Nanobody design against a Thiomicrorhabdus isomerase

A phenylalanine in a loop just past the end of a helix is the most distinctive residue of this site on 5-carboxymethyl-2-hydroxymuconate Delta-isomerase from Thiomicrorhabdus. The binder is a nanobody, numbered sequentially along its chain. All structures and outcomes here are model predictions, and experiments might show otherwise.

Target sequence, possibly a single domain: MPHIILEYSQDTIPDNVVKTMVSSAYDAVKSTGLFDEANLKVRAHPVTHYQLGLLDCGFIHVMCRIHSGKTDEQKRLLTQTVLKNLEGLFKGSVVITVEVVDMDKSTYAKALVSGES

Starting nanobody: QVQLQESGGGSVQAGGSLRLSCVASGSIDGVFLIDWYRQAPGKQRELVAGIFVNGQTQYGDFVKGRFTISRDNAKNTVYLQMDSLKPEDTAVYYCAAGKFLRGGGTERYWGHGTQVTVSS

Backbone model:
Amino acid sequence: MPHIILEYSQDTIPDNVVKTMVSSAYDAVKSTGLFDEANLKVRAHPVTHYQLGLLDCGFIHVMCRIHSGKTDEQKRLLTQTVLKNLEGLFKGSVVITVEVVDMDKSTYAKALVSGES
Amino acid sequence: QVQLQESGGGSVQAGGSLRLSCVASGSIDGVFLIDWYRQAPGKQRELVAGIFVNGQTQYGDFVKGRFTISRDNAKNTVYLQMDSLKPEDTAVYYCAAGKFLRGGGTERYWGHGTQVTVSS
């Protein structure tokens, strides 16, 4: 149920670091203790067409889609922890932003589809 | 701009150990990642290990705990400790650096490589 989605500037963030970006965000979310680890879903999408007001910079934007009901303090812990872990990977011109988006629990659906068992 | 010098390669029997060193020099401001890659004859270059500016590490799937990357910031040196070596680890090992450029984007710099040979 937490869906952690990274969008990043493909032409500035080299492909060989993306797996580590995903694991860094995963570890950040896990370390907050706010979620059952088995429910974490973290992924990254390259963005090829973009424009930023800040020139000569790449970006990483993280959307933390979580069930509603966390407090503002818990949400700040989540965003600040994810931000800290990701910014620690880089030494250069990249803007990193993290937000929380509440999902309505009553309209969320999930299933594990398995083979024959 | 970024110069990378590998050392520590050589020949060793299967099950043995080697430690590779990569010394970075030149315009190293903005370097955020130093990696090791390897290339065997007729194969593609593949990631072995990497270390980020914050000390976080990454490893190729084939490593399976046999190799450890570390860094000495005072010497601008990255080490690759290779244990439990197998003949399939025989390759040229390259140090590489990822650097953010002032105008945006990144560039990768490569060393000349050091040969590792593991005999059965």

That phenylalanine is the target's Phe90, which forms a greasy patch with Leu89, Val17 and Pro14. The binder starts with Phe32 of CDR1, Phe52 and Val53 of CDR2, and Phe100 of CDR3 over this patch. Its polar side chains meet Asn16 and Thr20 on an adjoining target helix.

The first candidate combines Phe52Thr and Gln56His in CDR2 with Thr106Glu in CDR3, and seems to hurt predicted binding badly. The original residues rest on the target's Val17, Thr20, Leu89 and Pro14, but the variant has no reliable placement. Losing the Phe52 ring may uncover hydrophobic surface, though no swap is tested separately.

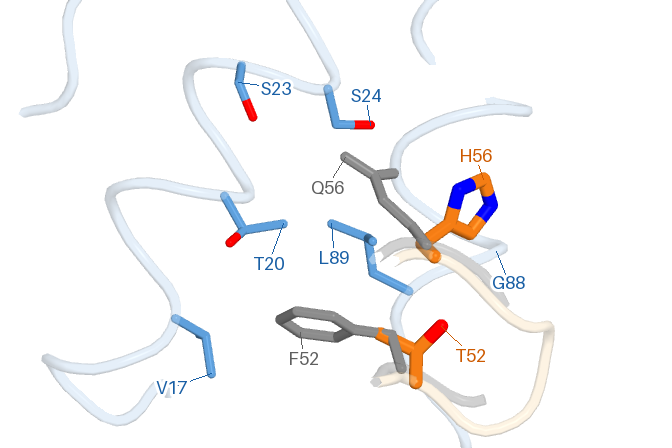
Gln56His and Phe52Thr, laid onto the earlier pose near target Val17, Thr20 and Leu89, with old side chains gray, new ones orange and target residues blue. Each close-up shows one of several predicted models, with close polar atoms joined by dashes; only those that persist from model to model count as bonds in the text.

For Phe52Leu, Gln56Trp and Arg108Thr together, the forecast is much weaker binding. Leucine stays hydrophobic but lacks the flat face that Phe52 lays on target Val17, Thr20 and Leu89, while tryptophan adds bulk beside it. Arg108 of CDR3 only grazes target Asn16 beforehand. The new arrangement is too uncertain to assign blame.

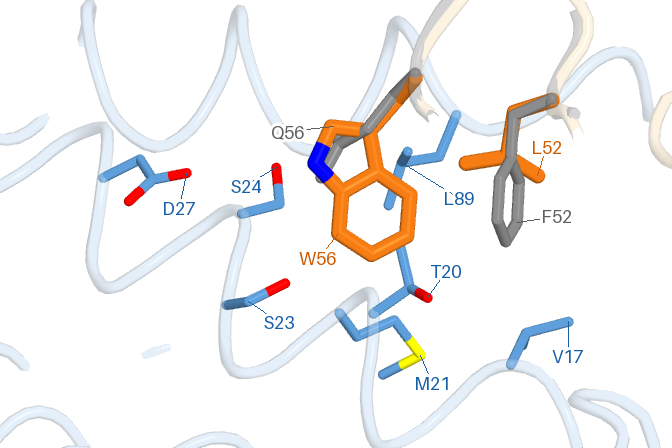
Gln56Trp and Phe52Leu, laid onto the earlier pose near target Val17, Thr20 and Leu89.

If the binder is given Phe100Trp, it is predicted to bind worse. Phe100 lies along the target loop of Phe90, Lys91 and Gly92. Tryptophan yields no dependable pose, and its double ring may be too large for that space.

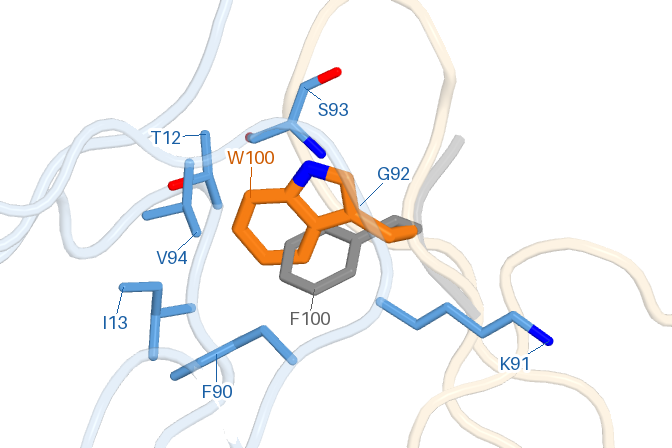
Phe100Trp beside target Phe90, Lys91 and Gly92.

With Leu33Glu installed in CDR1, the binder is expected to be far inferior. Leu33 only brushes target Asn16 and Val17, so lost contact explains little. The variant's placement is uncertain, and a charge here may disturb the hydrophobic support for neighboring binder residues.

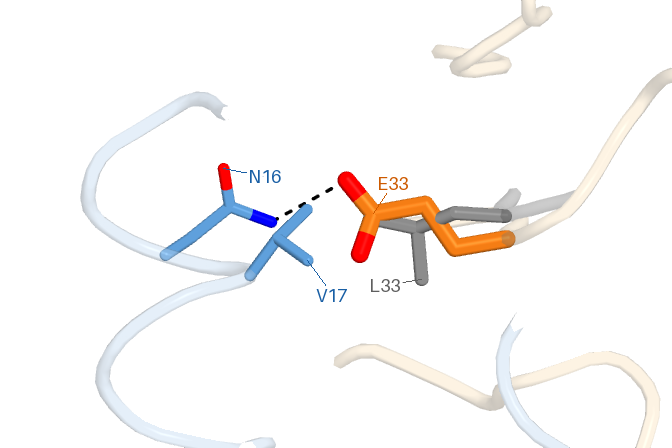
Leu33Glu near target Asn16 and Val17.

In the Gln56Glu variant, the modelled hold on the target is weaker. Gln56 rests on target Thr20 and Leu89, and glutamate keeps its shape while adding negative charge. No trustworthy pose emerges, but repulsion from Asp27, farther along the target helix, is plausible.

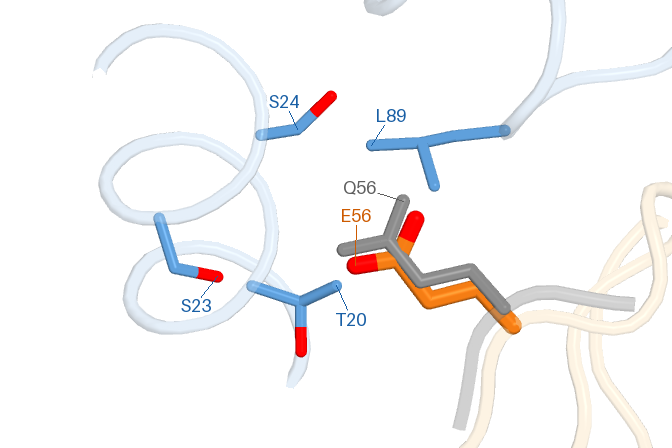
Gln56Glu near target Thr20, Ser23, Ser24 and Leu89.

The Phe100Lys swap seems to hurt predicted binding greatly. It replaces the ring against target Phe90 with a long, flexible cation near target Lys91. Lost packing and like charges could both contribute, although the variant cannot be placed with confidence.

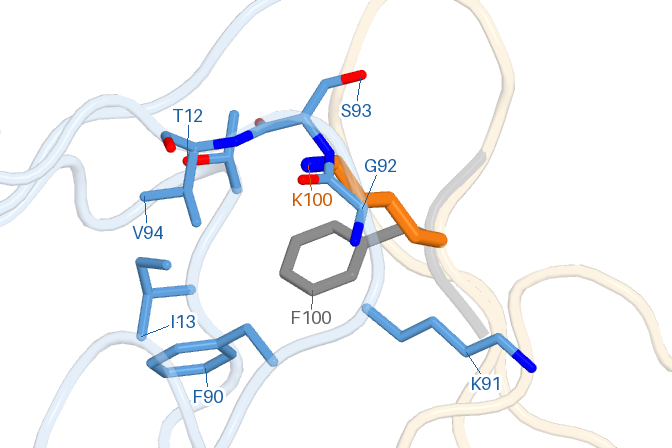
Phe100Lys, laid onto the earlier pose beside target Phe90 and Lys91.

For Phe100Tyr, the prediction is a large loss of binding. Only a hydroxyl is added to the ring lying on the target's Phe90 loop, yet no clear pose remains. Tryptophan, lysine and tyrosine all reach farther than phenylalanine, which suggests limited room.

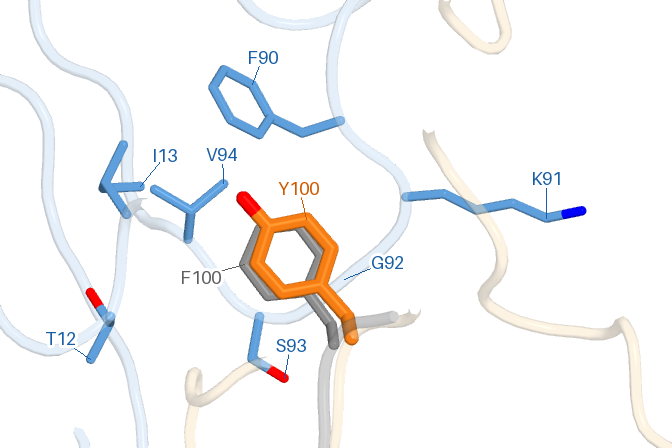
Phe100Tyr beside target Phe90, Gly92 and Val94.

Given Gln58Tyr in CDR2, the binder is predicted to bind much worse. The glutamine hydrogen-bonds to target Thr20. A rigid ring may be unable to sit so close to the helix, though the variant's geometry is unresolved.

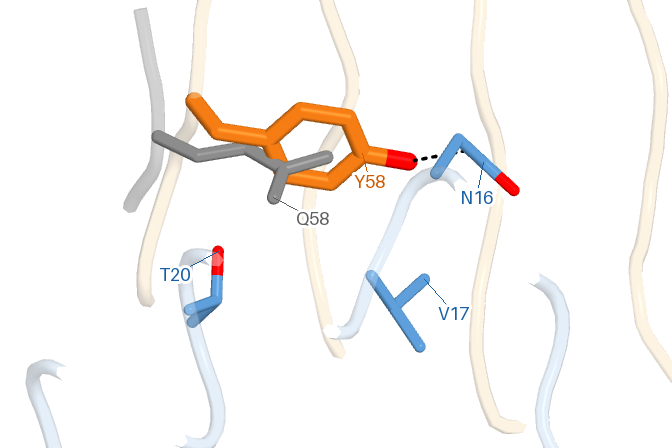
Gln58Tyr near target Asn16, Val17 and Thr20.

With Gln56Glu, Gln58Ile and Phe100Gln installed, the binder is expected to be about equivalent. Glu56 keeps contact with target Leu89 but sits near the like charge of Asp27. Ile58 trades a hydrogen bond for packing on target Lys19 and Thr20. Gln100 still touches target Phe90 and adds hydrogen bonds to the backbone of Lys91 and Gly92.

Elsewhere, binder Val31 and Thr106 gain hydrogen bonds, Phe32 loses some packing, and Asp61 loses its salt bridge to target Lys19. Since Gln56Glu alone is unfavorable, its companions apparently compensate, and position 100 need not always be aromatic. The starting sequence remains the best design so far.

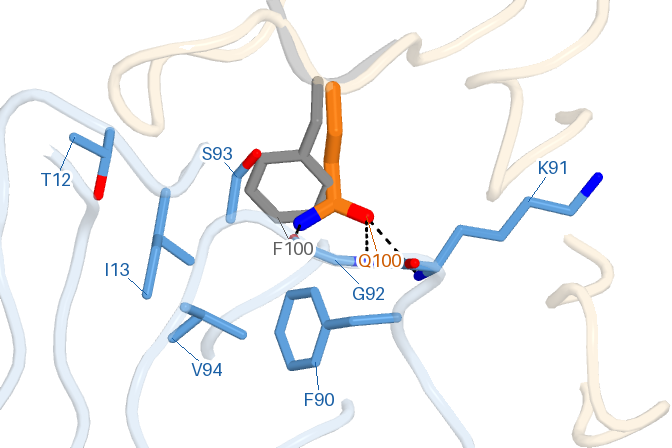
Phe100Gln beside target Phe90, Lys91 and Gly92.

In the variant with Asp35His, Phe52Trp and Gly104Lys, the computed hold is far weaker. Asp35 of CDR1 originally hydrogen-bonds to target Asn16, Phe52 covers Val17, Thr20 and Leu89, and Gly104 of CDR3 skims target Asp56 and Cys57. All the replacements are larger, so crowding is possible, but there is no reliable pose to check.

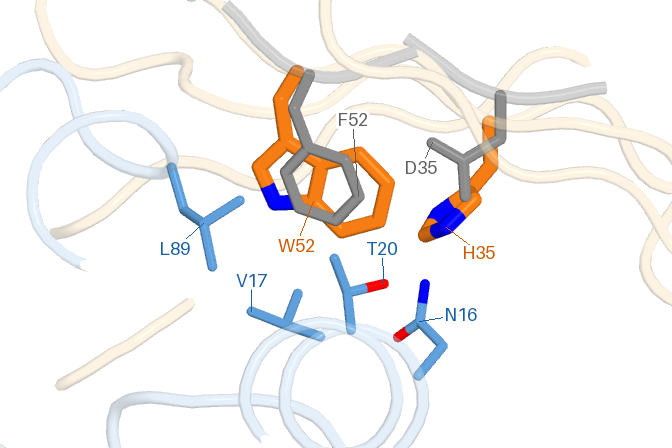
Phe52Trp and Asp35His near target Asn16, Val17, Thr20 and Leu89.

The combination of Phe32Ile, Thr106Tyr and Arg108Ala seems to hurt predicted binding. Phe32 spans target Pro14, Val17, Phe90 and Lys91, a spread that isoleucine may not cover. The contact of Thr106 with target Pro14 and the light touch of Arg108 on Asn16 are also at stake, and the uncertain pose leaves the cause open.

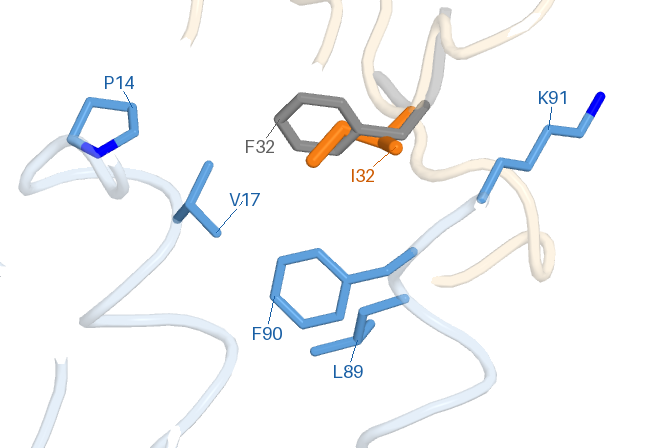
Phe32Ile near target Pro14, Val17, Phe90 and Lys91.

For Gly98Leu in CDR3, the forecast is much stronger binding. Glycine makes no lasting contact, whereas leucine packs against target Pro14, taking over from binder Phe32. At target Asn16, binder Arg108 gains a hydrogen bond as Tyr37 loses one. Leucine probably fills a hydrophobic gap and may also steady the loop. This becomes the best design so far.

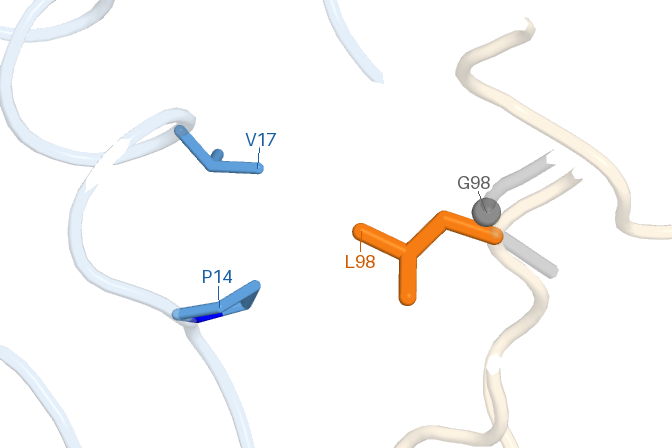
Gly98Leu beside target Pro14 and Val17.

If that design is given Thr106Ser, it is predicted to bind better. Threonine at this stage simply rests on target Thr12. Serine keeps that contact, hydrogen-bonds to the Thr12 backbone and pairs its own backbone with that of target Asp11. Binder Phe100 also reaches target Thr12 and Ile13, and Gly103 forms a backbone hydrogen bond with target Asp56. Dropping the methyl group may let CDR3 settle closer. Ser106 is carried forward alongside Leu98.

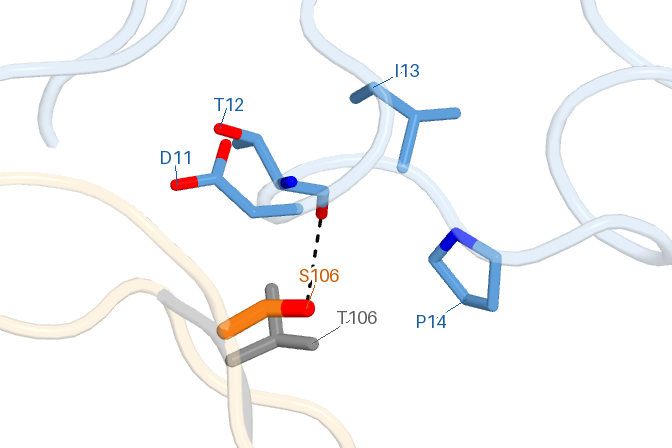
Thr106Ser beside target Asp11, Thr12 and Pro14.

With Ser106Gly installed, the binder is expected to be inferior. Glycine hardly reaches target Asp11 and Thr12, and the hydrogen bonds there disappear, as does the one from binder Gly103 to target Asp56. Smallness alone is apparently not enough, perhaps because glycine lacks the hydroxyl and loosens the loop.

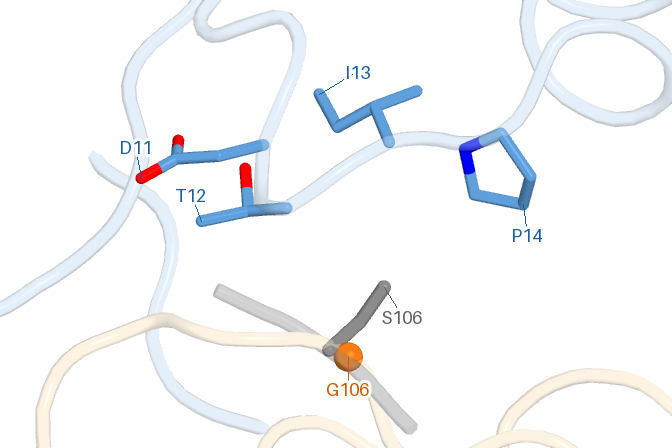
Ser106Gly beside target Asp11 and Thr12.

In the variant with Val53Gly, Gln58Asn and Gly105Lys, the modelled hold is much weaker. Gly53 gives up valine's packing on target Phe90 and Lys91. The shorter Asn58 still bonds to target Thr20 but misses Asn16, which Gln58 reaches in the best design so far. Lys105 in CDR3 loses the backbone hydrogen bond to target Thr12. Binder Phe32, Phe100 and Gly103 shed contacts too, so the damage may be shared.

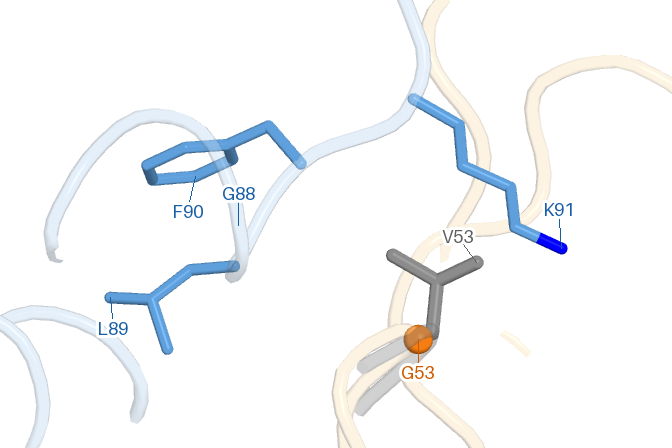
Val53Gly near target Leu89, Phe90 and Lys91.

Together, Val31Lys, Leu98Met and Gly103Ala seem to hurt predicted binding severely, and the pose becomes unclear. Val31 of CDR1 lies just within reach of target Lys91, where another lysine could be repelled. Methionine may fit target Pro14 less snugly than leucine, and alanine may restrict the turn that brings binder Gly103 to target Asp56. None of these explanations is isolated.

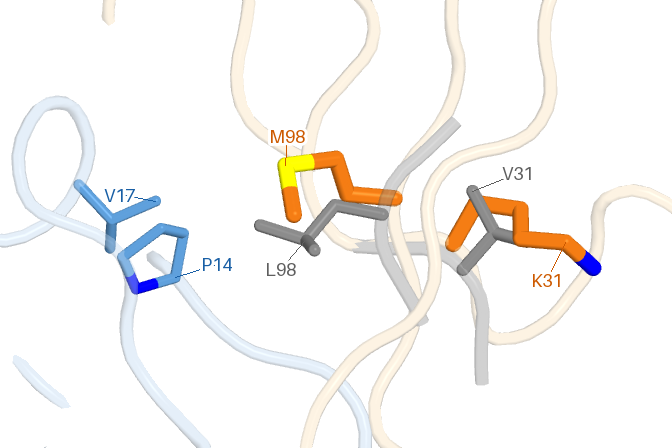
Leu98Met and Val31Lys, with target Pro14 and Val17.

For Val53Pro, the prediction is weaker binding. Proline keeps valine's contacts with target Phe90 and Lys91 and adds Leu89, so local packing does not explain the drop. Binder Asn54, however, comes off target Leu89, Phe100 leaves Ile13, and Gly103 loses its bond to Asp56. Proline's constrained backbone may shift how the nanobody sits.

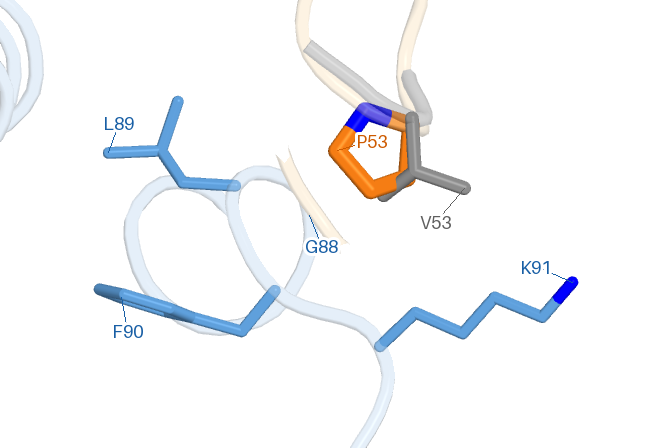
Val53Pro near target Leu89, Phe90 and Lys91.

Given Asp35Glu, Gln56Arg and Gly105Arg, the binder is predicted to bind better. Asp35 only grazes target Asn16 in the Leu98 and Ser106 design, and the longer glutamate restores a hydrogen bond. Arg56 keeps the packing on target Thr20 and Leu89, hydrogen-bonds to Ser23 and Ser24, and forms a salt bridge with Asp27. Arg105 gives up the backbone bond to target Thr12 and makes little contact.

Framework Leu47 also gains contact with target Asn16, while binder Phe100 loses some packing and Gly103 lets go of target Asp56. Arg56 is an appealing explanation, given the setback with glutamate there, but the gain belongs to the group. All three swaps are carried forward.

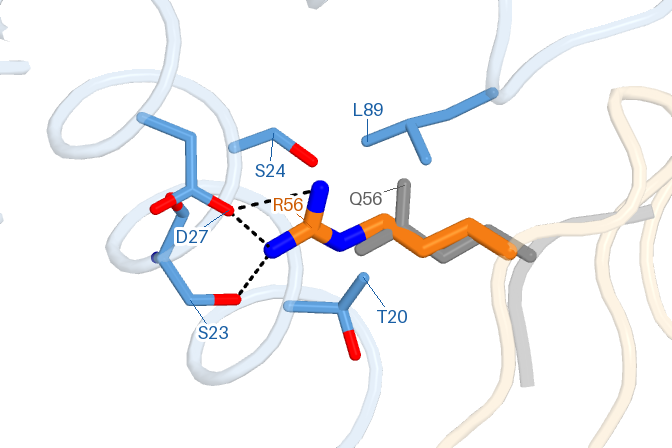
Gln56Arg along target Thr20, Ser23, Ser24, Asp27 and Leu89.

With Ser106Lys installed, the binder is expected to be inferior. Lysine rests on target Pro14 but forfeits serine's hydrogen bond to the Thr12 backbone, and binder Phe100 shifts from target Gly92 to Ser93. The extra packing apparently cannot replace a short polar anchor, so Ser106 stays.

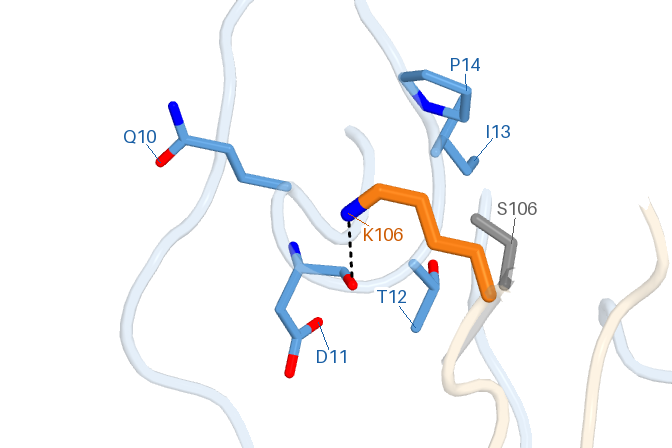
Ser106Lys near target Asp11, Thr12 and Pro14.

The best design overall carries Asp35Glu, Gln56Arg, Gly98Leu, Gly105Arg and Thr106Ser. It is predicted to bind far better than the start, with a confidently modelled interface.

Final nanobody: QVQLQESGGGSVQAGGSLRLSCVASGSIDGVFLIEWYRQAPGKQRELVAGIFVNGRTQYGDFVKGRFTISRDNAKNTVYLQMDSLKPEDTAVYYCAALKFLRGGRSERYWGHGTQVTVSS

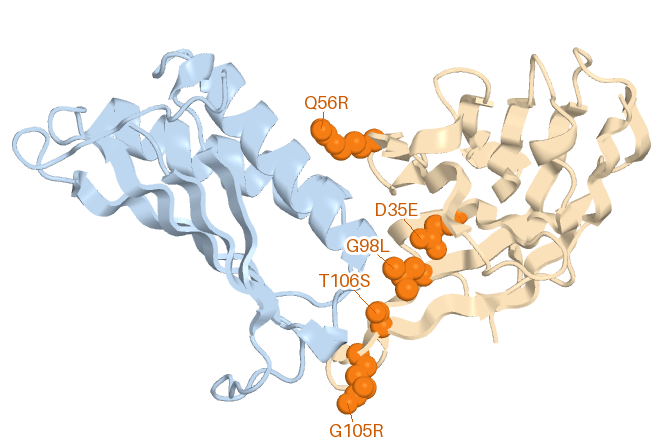
The whole final complex, with the target pale blue, the binder pale orange and side chains that differ from the start as orange spheres.

The predictions favor well-fitted hydrophobic cover for the target's Pro14, Val17, Leu89 and Phe90. Leucine at binder position 98 is the best-supported gain, working alongside Phe32, Phe52, Val53 and Phe100, while Asn54 hydrogen-bonds to the backbone of target Gly88. The evidence for keeping Phe32 and Phe52 comes only from grouped swaps.

Around that patch, the predictions favor polar side chains of the right length: Glu35, Gln58 and Arg108 around target Asn16, Arg56 reaching to target Ser23, Ser24 and Asp27, and a compact Ser106 against the backbone of target Thr12. They disfavor glutamate at binder position 33 or on its own at 56, proline at 53, tyrosine at 58, tryptophan, tyrosine or lysine at 100, and glycine or lysine at 106.